Target, a deoxynucleoside kinase domain-containing protein from Baetidae: MLGTLLLLSIARRGHTTVSSSLKYEIRRQKHSLISDWKPYLIYNPKKMYKSRKSEVPRPYRVSVEGNIGSGKSTFLSYFERFSEVEIYLEPLDRWRDVQGYNVLDLLYSDLTKWNLTFQHMVQLSRVNIQTSTSSKTVQMFERSVQNNRYCFGEMAYKGGLLSDVEYTIFDKWYSWVSDNTDIGLDLIVYLRSNPEKVYQRLLQRSRKEELSVSLEYLQQVHEAHEKWLLHGIPAKAPAPVLVLDANSNLDAMYRQYELNQEVILGTRKKLSN

Starting binder, a 79-residue minibinder: MESLKERLRRLLREERERDGEDVSDEEDDRLIDSFLERVEEDGGISGDYIMAKAYDSKNGKQPRAAKLIRIYLRVMREE

This is the structural model for those sequences.
Amino acid sequence: MLGTLLLLSIARRGHTTVSSSLKYEIRRQKHSLISDWKPYLIYNPKKMYKSRKSEVPRPYRVSVEGNIGSGKSTFLSYFERFSEVEIYLEPLDRWRDVQGYNVLDLLYSDLTKWNLTFQHMVQLSRVNIQTSTSSKTVQMFERSVQNNRYCFGEMAYKGGLLSDVEYTIFDKWYSWVSDNTDIGLDLIVYLRSNPEKVYQRLLQRSRKEELSVSLEYLQQVHEAHEKWLLHGIPAKAPAPVLVLDANSNLDAMYRQYELNQEVILGTRKKLSN
Amino acid sequence: MESLKERLRRLLREERERDGEDVSDEEDDRLIDSFLERVEEDGGISGDYIMAKAYDSKNGKQPRAAKLIRIYLRVMREE
């Protein structure tokens, strides 16, 4: 790692003496130090992203997406140290207490009967968060309104928890929100994890198998994120996607955050030649 | 004043009795102890975990764990 960074630094300052063989070796060393799932950026330069609907300036908006156990909390904790960043956690408290109603309790009582109710409560709470104003220059969200529609809403529908008409109404409400509010994102950070590795990690943390999360659920969540963020199913990602390797150990994850910090904080002019 | 563990034990027993489940007090205590240890290690309970267990329960997997989580969510809302 250190030797590779030094060589790249020398090559940039030198400008004139880096041979093709040296560039190949630096690239090869860098590749061998990264896991099978290398970090990369998915971006379409022909402008298909809708990051802003208003002329009023707003902060650079980042959502962090990923499976249970992919490190979303670690990511947010790392970036909380920057004074220009405001962190927005998942609004669990808003789902437990809706004017005295516990929607999570209702959902547990009948996952099919209450699913649309829950999906719309999640959508409302996320819209309120994702349209919020801030005096800081960067807003970072633990998931997004778009994740609710394109990942967990899709999972619920495909799993038979939303009827065809319920899904249609859910989609129509999302479309209205997307058209009439500024839920735009400037970057999506995808903490990409192997569901089998996450399963084993979670299983080891549990003293009883019955407290663990099933591999089947982890695979479904993984597939939903892969389809949405990497394959544009059911819709293309609404912002560029920075894919990070969340199978890495903590030190390697911090290194990925450091290496991509300017893109994540929106301080690099990523569209310049 | 009733501790969190005592509340969870009482409420889980009430559900066991209502549902006619053949589960011992000792088995429920082991489940509660394991759950509370997990919560302490994680610094709370996440929305991801809550949703995962709701989905597993719908599929008939680990119904005692789902009942305990549901009870926990009620108790923590009251605080």

The binder's third helix lies among nonpolar and aromatic target residues, including Leu92, Tyr108, Leu111, Phe118 and Tyr217. Its second helix meets the target's highly charged stretch from Arg205 to Leu211, and its fourth runs past Asp105 and Tyr108.

All structures and changes in binding described here are a model's predictions, not experimental observations. Each round makes one or two swaps in the reference, the best binder so far. Residues numbered above 79 always belong to the target.

Q: What does tyrosine in place of the binder's Lys58 do?

A: The binder is more likely to bind, by the model, and becomes the reference. Like the lysine, this third-helix tyrosine rests against the target's Leu111 and Leu161, but it adds a hydrogen bond to Thr112. An uncharged ring probably suits the leucines better.

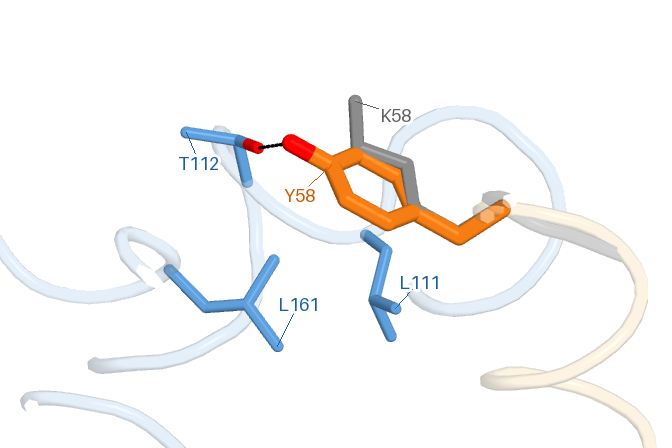
Tyrosine in place of Lys58 near Leu111, Thr112 and Leu161, with the old side chain gray, the new one orange and target residues blue. In every panel, a dashed line is a polar contact in that particular model; a bond that most other predictions lack is treated as absent in the text.

Q: What about valine in place of Arg38, with phenylalanine in place of Tyr49?

A: Predicted binding is about level, so the reference stays. Valine removes a positive charge near the target's Arg205. Phenylalanine still touches Leu211 but loses Val213 and the tyrosine's hydrogen bond to the Leu211 backbone. Relief from repulsion may offset those losses.

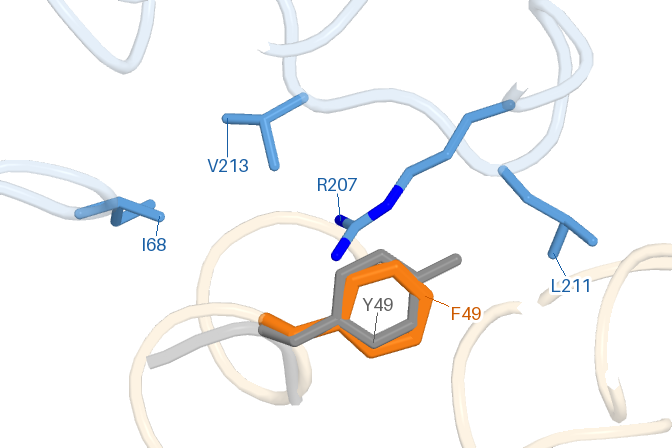
Phenylalanine in place of Tyr49, with the target's Arg207, Leu211 and Val213.

Q: How does leucine in place of Glu37 fare?

A: The model sees little difference, and the swap is dropped. A salt bridge from the second helix to the target's Arg207 becomes simple packing against that arginine, which seems to serve equally well.

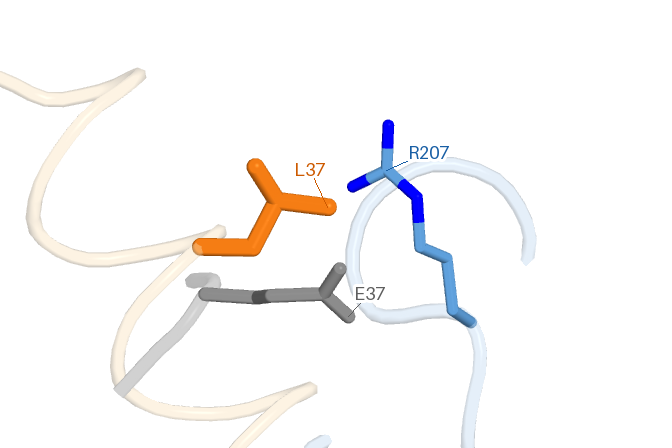
Leucine in place of Glu37, beside the target's Arg207.

Q: What follows from histidine in place of Tyr49 and phenylalanine in place of Leu73?

A: A predicted loss, and neither is kept. Histidine preserves the hydrogen bond to the Leu211 backbone but no longer packs against that residue. On the fourth helix, phenylalanine leaves the target's Leu104 and Tyr108 for Leu92 and Arg96. Either change could be responsible.

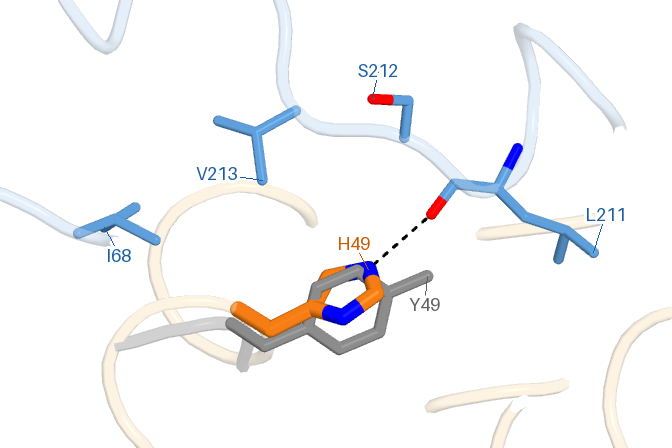
Histidine in place of Tyr49, with the target's Leu211, Ser212 and Val213.

Q: What happens with valine in place of Asp56 and alanine in place of Tyr58?

A: The binder is far less likely to bind, by the model, and the reference holds. No reliable bound structure emerges, so the new contacts are unknown. Valine cannot make the aspartate's hydrogen bonds to the target's Ser214, and alanine lacks the ring that covered Leu111 and Leu161. Their shares of the loss cannot be separated.

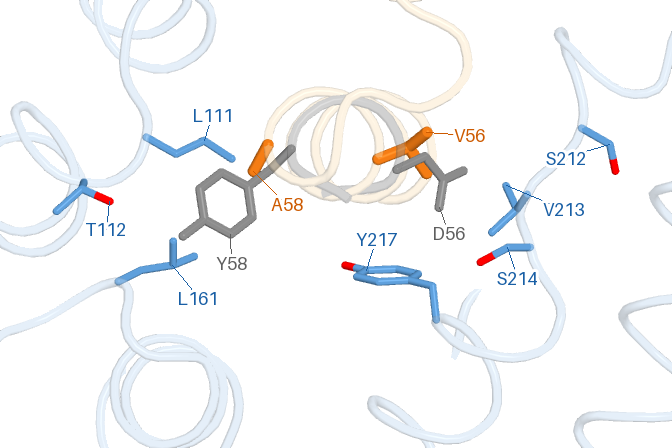
Valine in place of Asp56 and alanine in place of Tyr58, with the target's Leu111, Thr112, Leu161 and Ser214.

Q: And methionine in place of Leu73?

A: The prediction hardly moves, so leucine stays. Methionine, also nonpolar and flexible enough to adapt, lies against the same target residues, Leu104 and Tyr108.

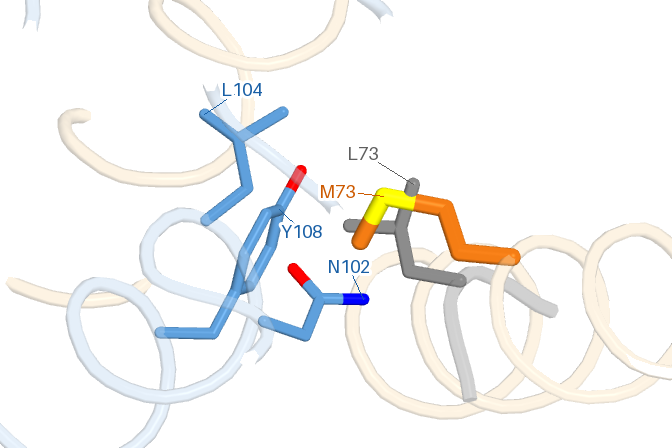
Methionine in place of Leu73, near the target's Asn102, Leu104 and Tyr108.

Q: What comes of leucine in place of Met51, with alanine in place of Arg77?

A: This is a predicted gain, and the pair enters the reference. Leucine keeps the target's Phe118 and trades Leu107 for Phe152, putting a branched nonpolar group against two rings. Near the binder's end, alanine only grazes Asn102, where the arginine had rested. Neither swap can be credited alone.

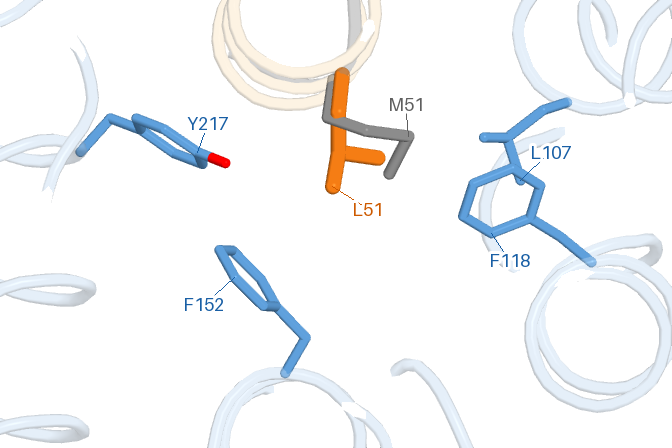
Leucine in place of Met51, among the target's Leu107, Phe118, Phe152 and Tyr217.

Q: How do glutamate in place of Leu51 and phenylalanine in place of Tyr58 fare?

A: By the model, the binder is less likely to bind, and both are discarded. Glutamate loses Phe152 and sets a charge against the target's Phe118, which is probably costly. Phenylalanine retains both target leucines but has no hydroxyl for Thr112, which may also contribute.

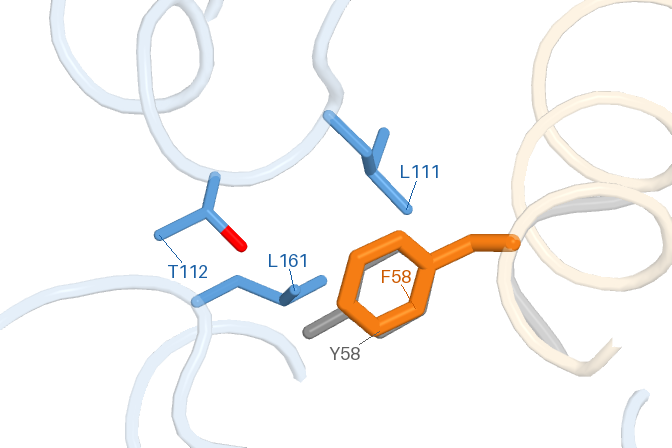
Phenylalanine in place of Tyr58, with the target's Leu111, Thr112 and Leu161.

Q: What about isoleucine in place of Arg38, with methionine in place of Leu51?

A: Predicted binding is much the same, leaving the reference unchanged. Isoleucine settles against the target's Ser206 and Leu211, which the arginine only brushed. Methionine returns from Phe152 to Leu107. The effects may cancel, or both may be small.

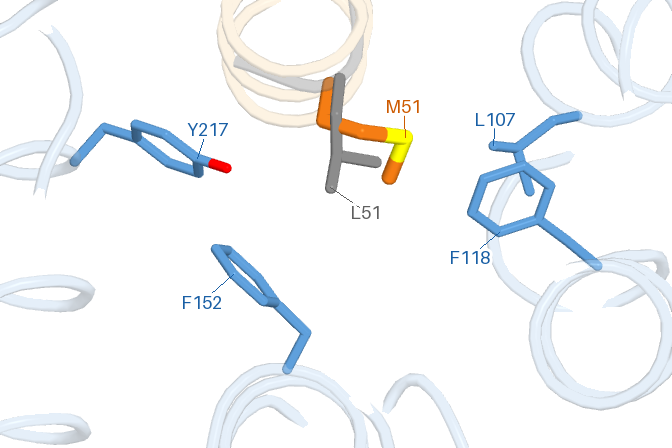
Methionine in place of Leu51, among the target's Leu107, Phe118 and Phe152.

Q: What do leucine in place of Gly47 and alanine in place of Ile71 do?

A: They bring a predicted gain and are carried forward. Glycine offered a backbone hydrogen bond to the target's Glu90; leucine instead reaches Leu92, Trp95 and Phe118. Position 71 has no lasting target contact either way. Filling the nonpolar patch is the likelier explanation, though the swaps are not tested apart.

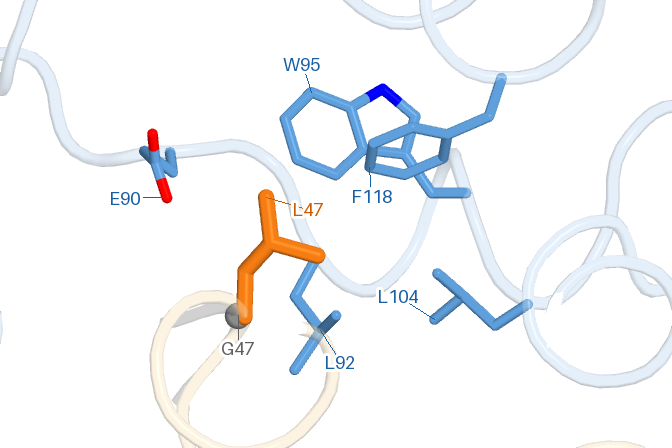
Leucine in place of Gly47, with the target's Glu90, Leu92, Trp95 and Phe118.

Q: What happens with phenylalanine in place of both Tyr49 and Tyr55?

A: The model makes this binder less likely to bind, so the tyrosines remain. Position 49 again loses its hydrogen bond and Val213. Ring 55 keeps Tyr217 but shifts from the target's Leu111, Met155 and Leu161 toward Glu216 and Gln220. That move to polar neighbours is the stronger suspect, since Phe49 was tolerated in an earlier pairing.

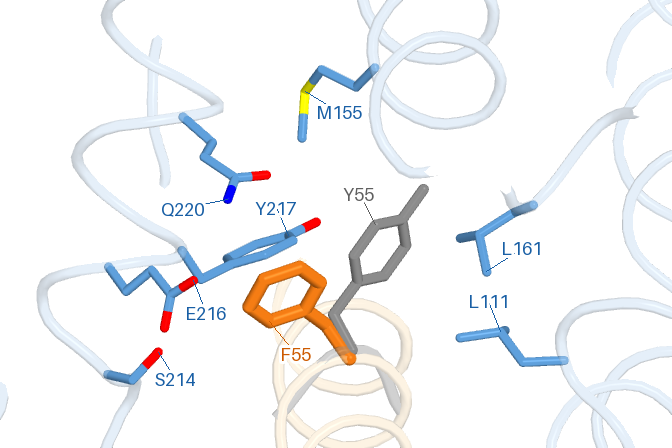
Phenylalanine in place of Tyr55, with the target's Leu111, Met155, Leu161, Glu216, Tyr217 and Gln220.

Q: How about threonine in place of Ser24 and asparagine in place of Gln62?

A: There is no clear predicted change, and neither is adopted. Both sit in binder loops, with position 24 making no regular target contact. The shorter asparagine still touches Glu210 but misses the hydrogen bond to the Glu209 backbone.

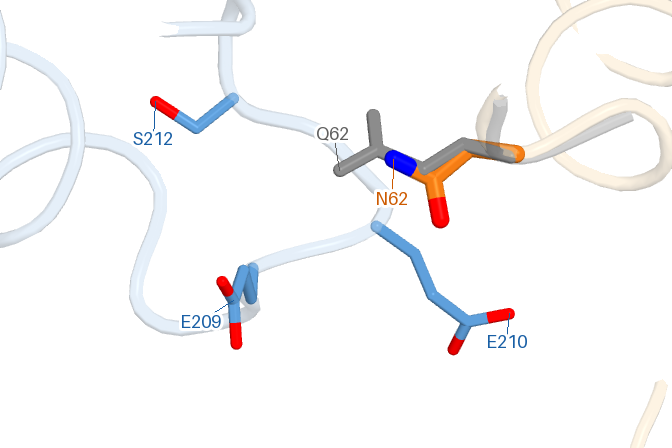
Asparagine in place of Gln62, near the target's Glu209, Glu210 and Ser212.

Q: What does asparagine in place of Gln62 do alongside lysine in place of Arg70?

A: The model rates them about even with the reference, which stands. Asparagine again gives up its hydrogen bond. On the fourth helix, lysine loses the salt bridge to the target's Asp105 but keeps the positive charge and the packing against Asp105, Tyr108 and Ser109, apparently enough.

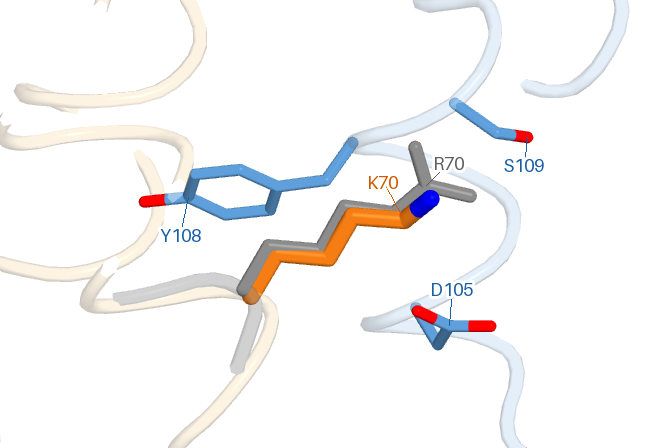
Lysine in place of Arg70, beside the target's Asp105, Tyr108 and Ser109.

Q: What follows from glycine in place of Ala54 and glutamate in place of Leu73?

A: The result is a predicted loss, and the pair is set aside. Glycine keeps a backbone hydrogen bond to the target's Tyr108 but has no methyl to press against it. Glutamate abandons Leu104, Tyr108 and a hydrogen bond to Asn102 for a salt bridge with Arg96. Both uncover Tyr108, and glycine may also weaken the helix.

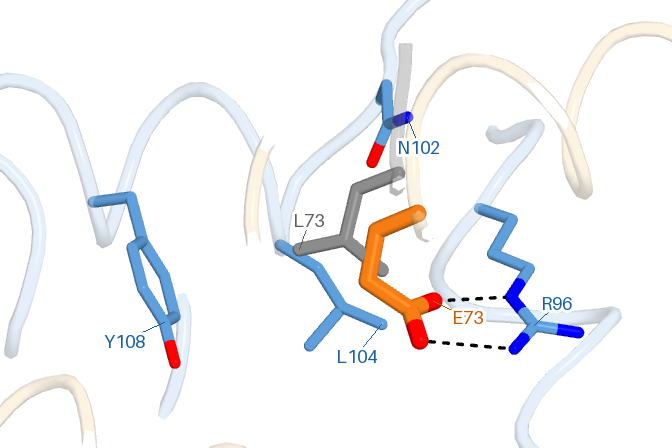
Glutamate in place of Leu73, with the target's Arg96, Asn102, Leu104 and Tyr108.

Q: And tyrosine in place of Arg70?

A: The binder is less likely to bind, by the model, so arginine stays. Tyrosine touches the target's Asp105 and Tyr108 but loses Ser109 and the salt bridge, and the binder's Arg74 also loses its bridge to Asp105. Given lysine's result, a flexible, positive side chain seems to matter more than position 70's bridge itself.

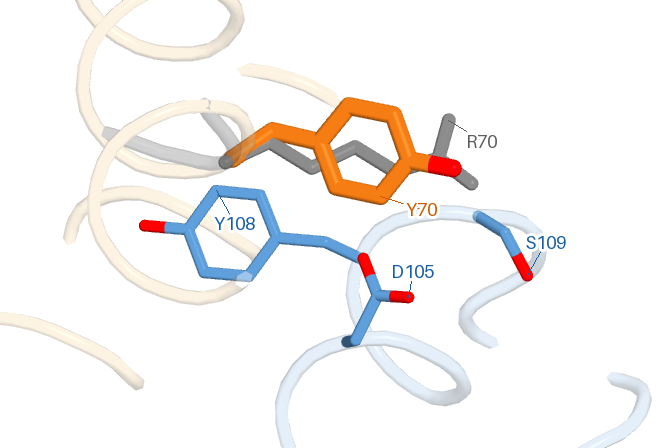
Tyrosine in place of Arg70, beside the target's Asp105, Tyr108 and Ser109.

Q: How does isoleucine in place of Leu51 fare with asparagine in place of Gln62?

A: Predicted binding is essentially unchanged, as is the reference. Isoleucine holds the target's Phe118 without Phe152, and asparagine touches only Glu210. Nonpolar character at position 51 appears more important than reaching Phe152.

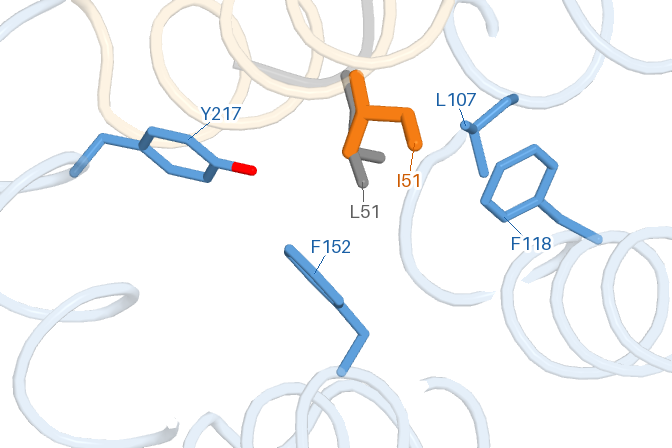
Isoleucine in place of Leu51, among the target's Leu107, Phe118 and Phe152.

Q: What does asparagine in place of Gln62 do by itself?

A: It is about neutral by the model, and glutamine stays. The hydrogen bond to the target's Glu209 disappears, as does the one from the binder's Tyr58 to Thr112. Neither looks essential.

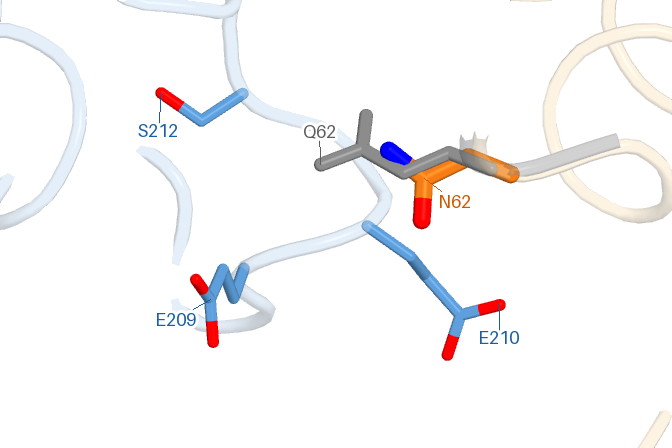
Asparagine in place of Gln62, with the target's Glu209, Glu210 and Ser212.

The best design overall carries Leu47, Leu51, Tyr58, Ala71 and Ala77. By the model, it is far more likely to bind than the starting binder, and its interface is predicted with confidence.

Final binder: MESLKERLRRLLREERERDGEDVSDEEDDRLIDSFLERVEEDGGISLDYILAKAYDSYNGKQPRAAKLIRAYLRVMAEE

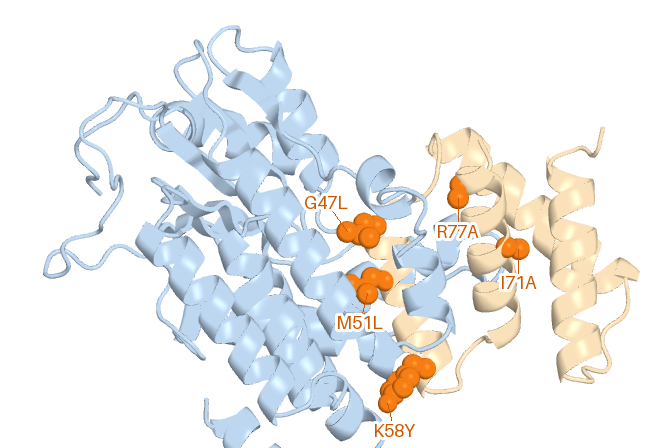
The final complex, with the target pale blue, the binder pale orange and side chains that differ from the start as orange spheres.

For this target, the predictions favor a third helix that covers the nonpolar surfaces. That means leucine at binder position 47 against Leu92, Trp95 and Phe118, leucine or a similar nonpolar residue at 51, and tyrosines at 55 and 58 over Leu111 and Leu161. They also favor keeping Ala54 and leucine or methionine at 73 against Tyr108, Asp56 bonded to Ser214, and arginine or lysine at 70 beside Asp105. The binder's Asp48 bridges the target's Lys72 and Arg143 but is never varied, while positions 37, 38 and 62 tolerate the alternatives tried.

The predictions disfavor tyrosine at 70. On evidence from paired swaps only, they also discourage glutamate at 51 or 73, glycine at 54, phenylalanine at 55 or 73, histidine at 49 and, above all, removing Asp56 and Tyr58 together.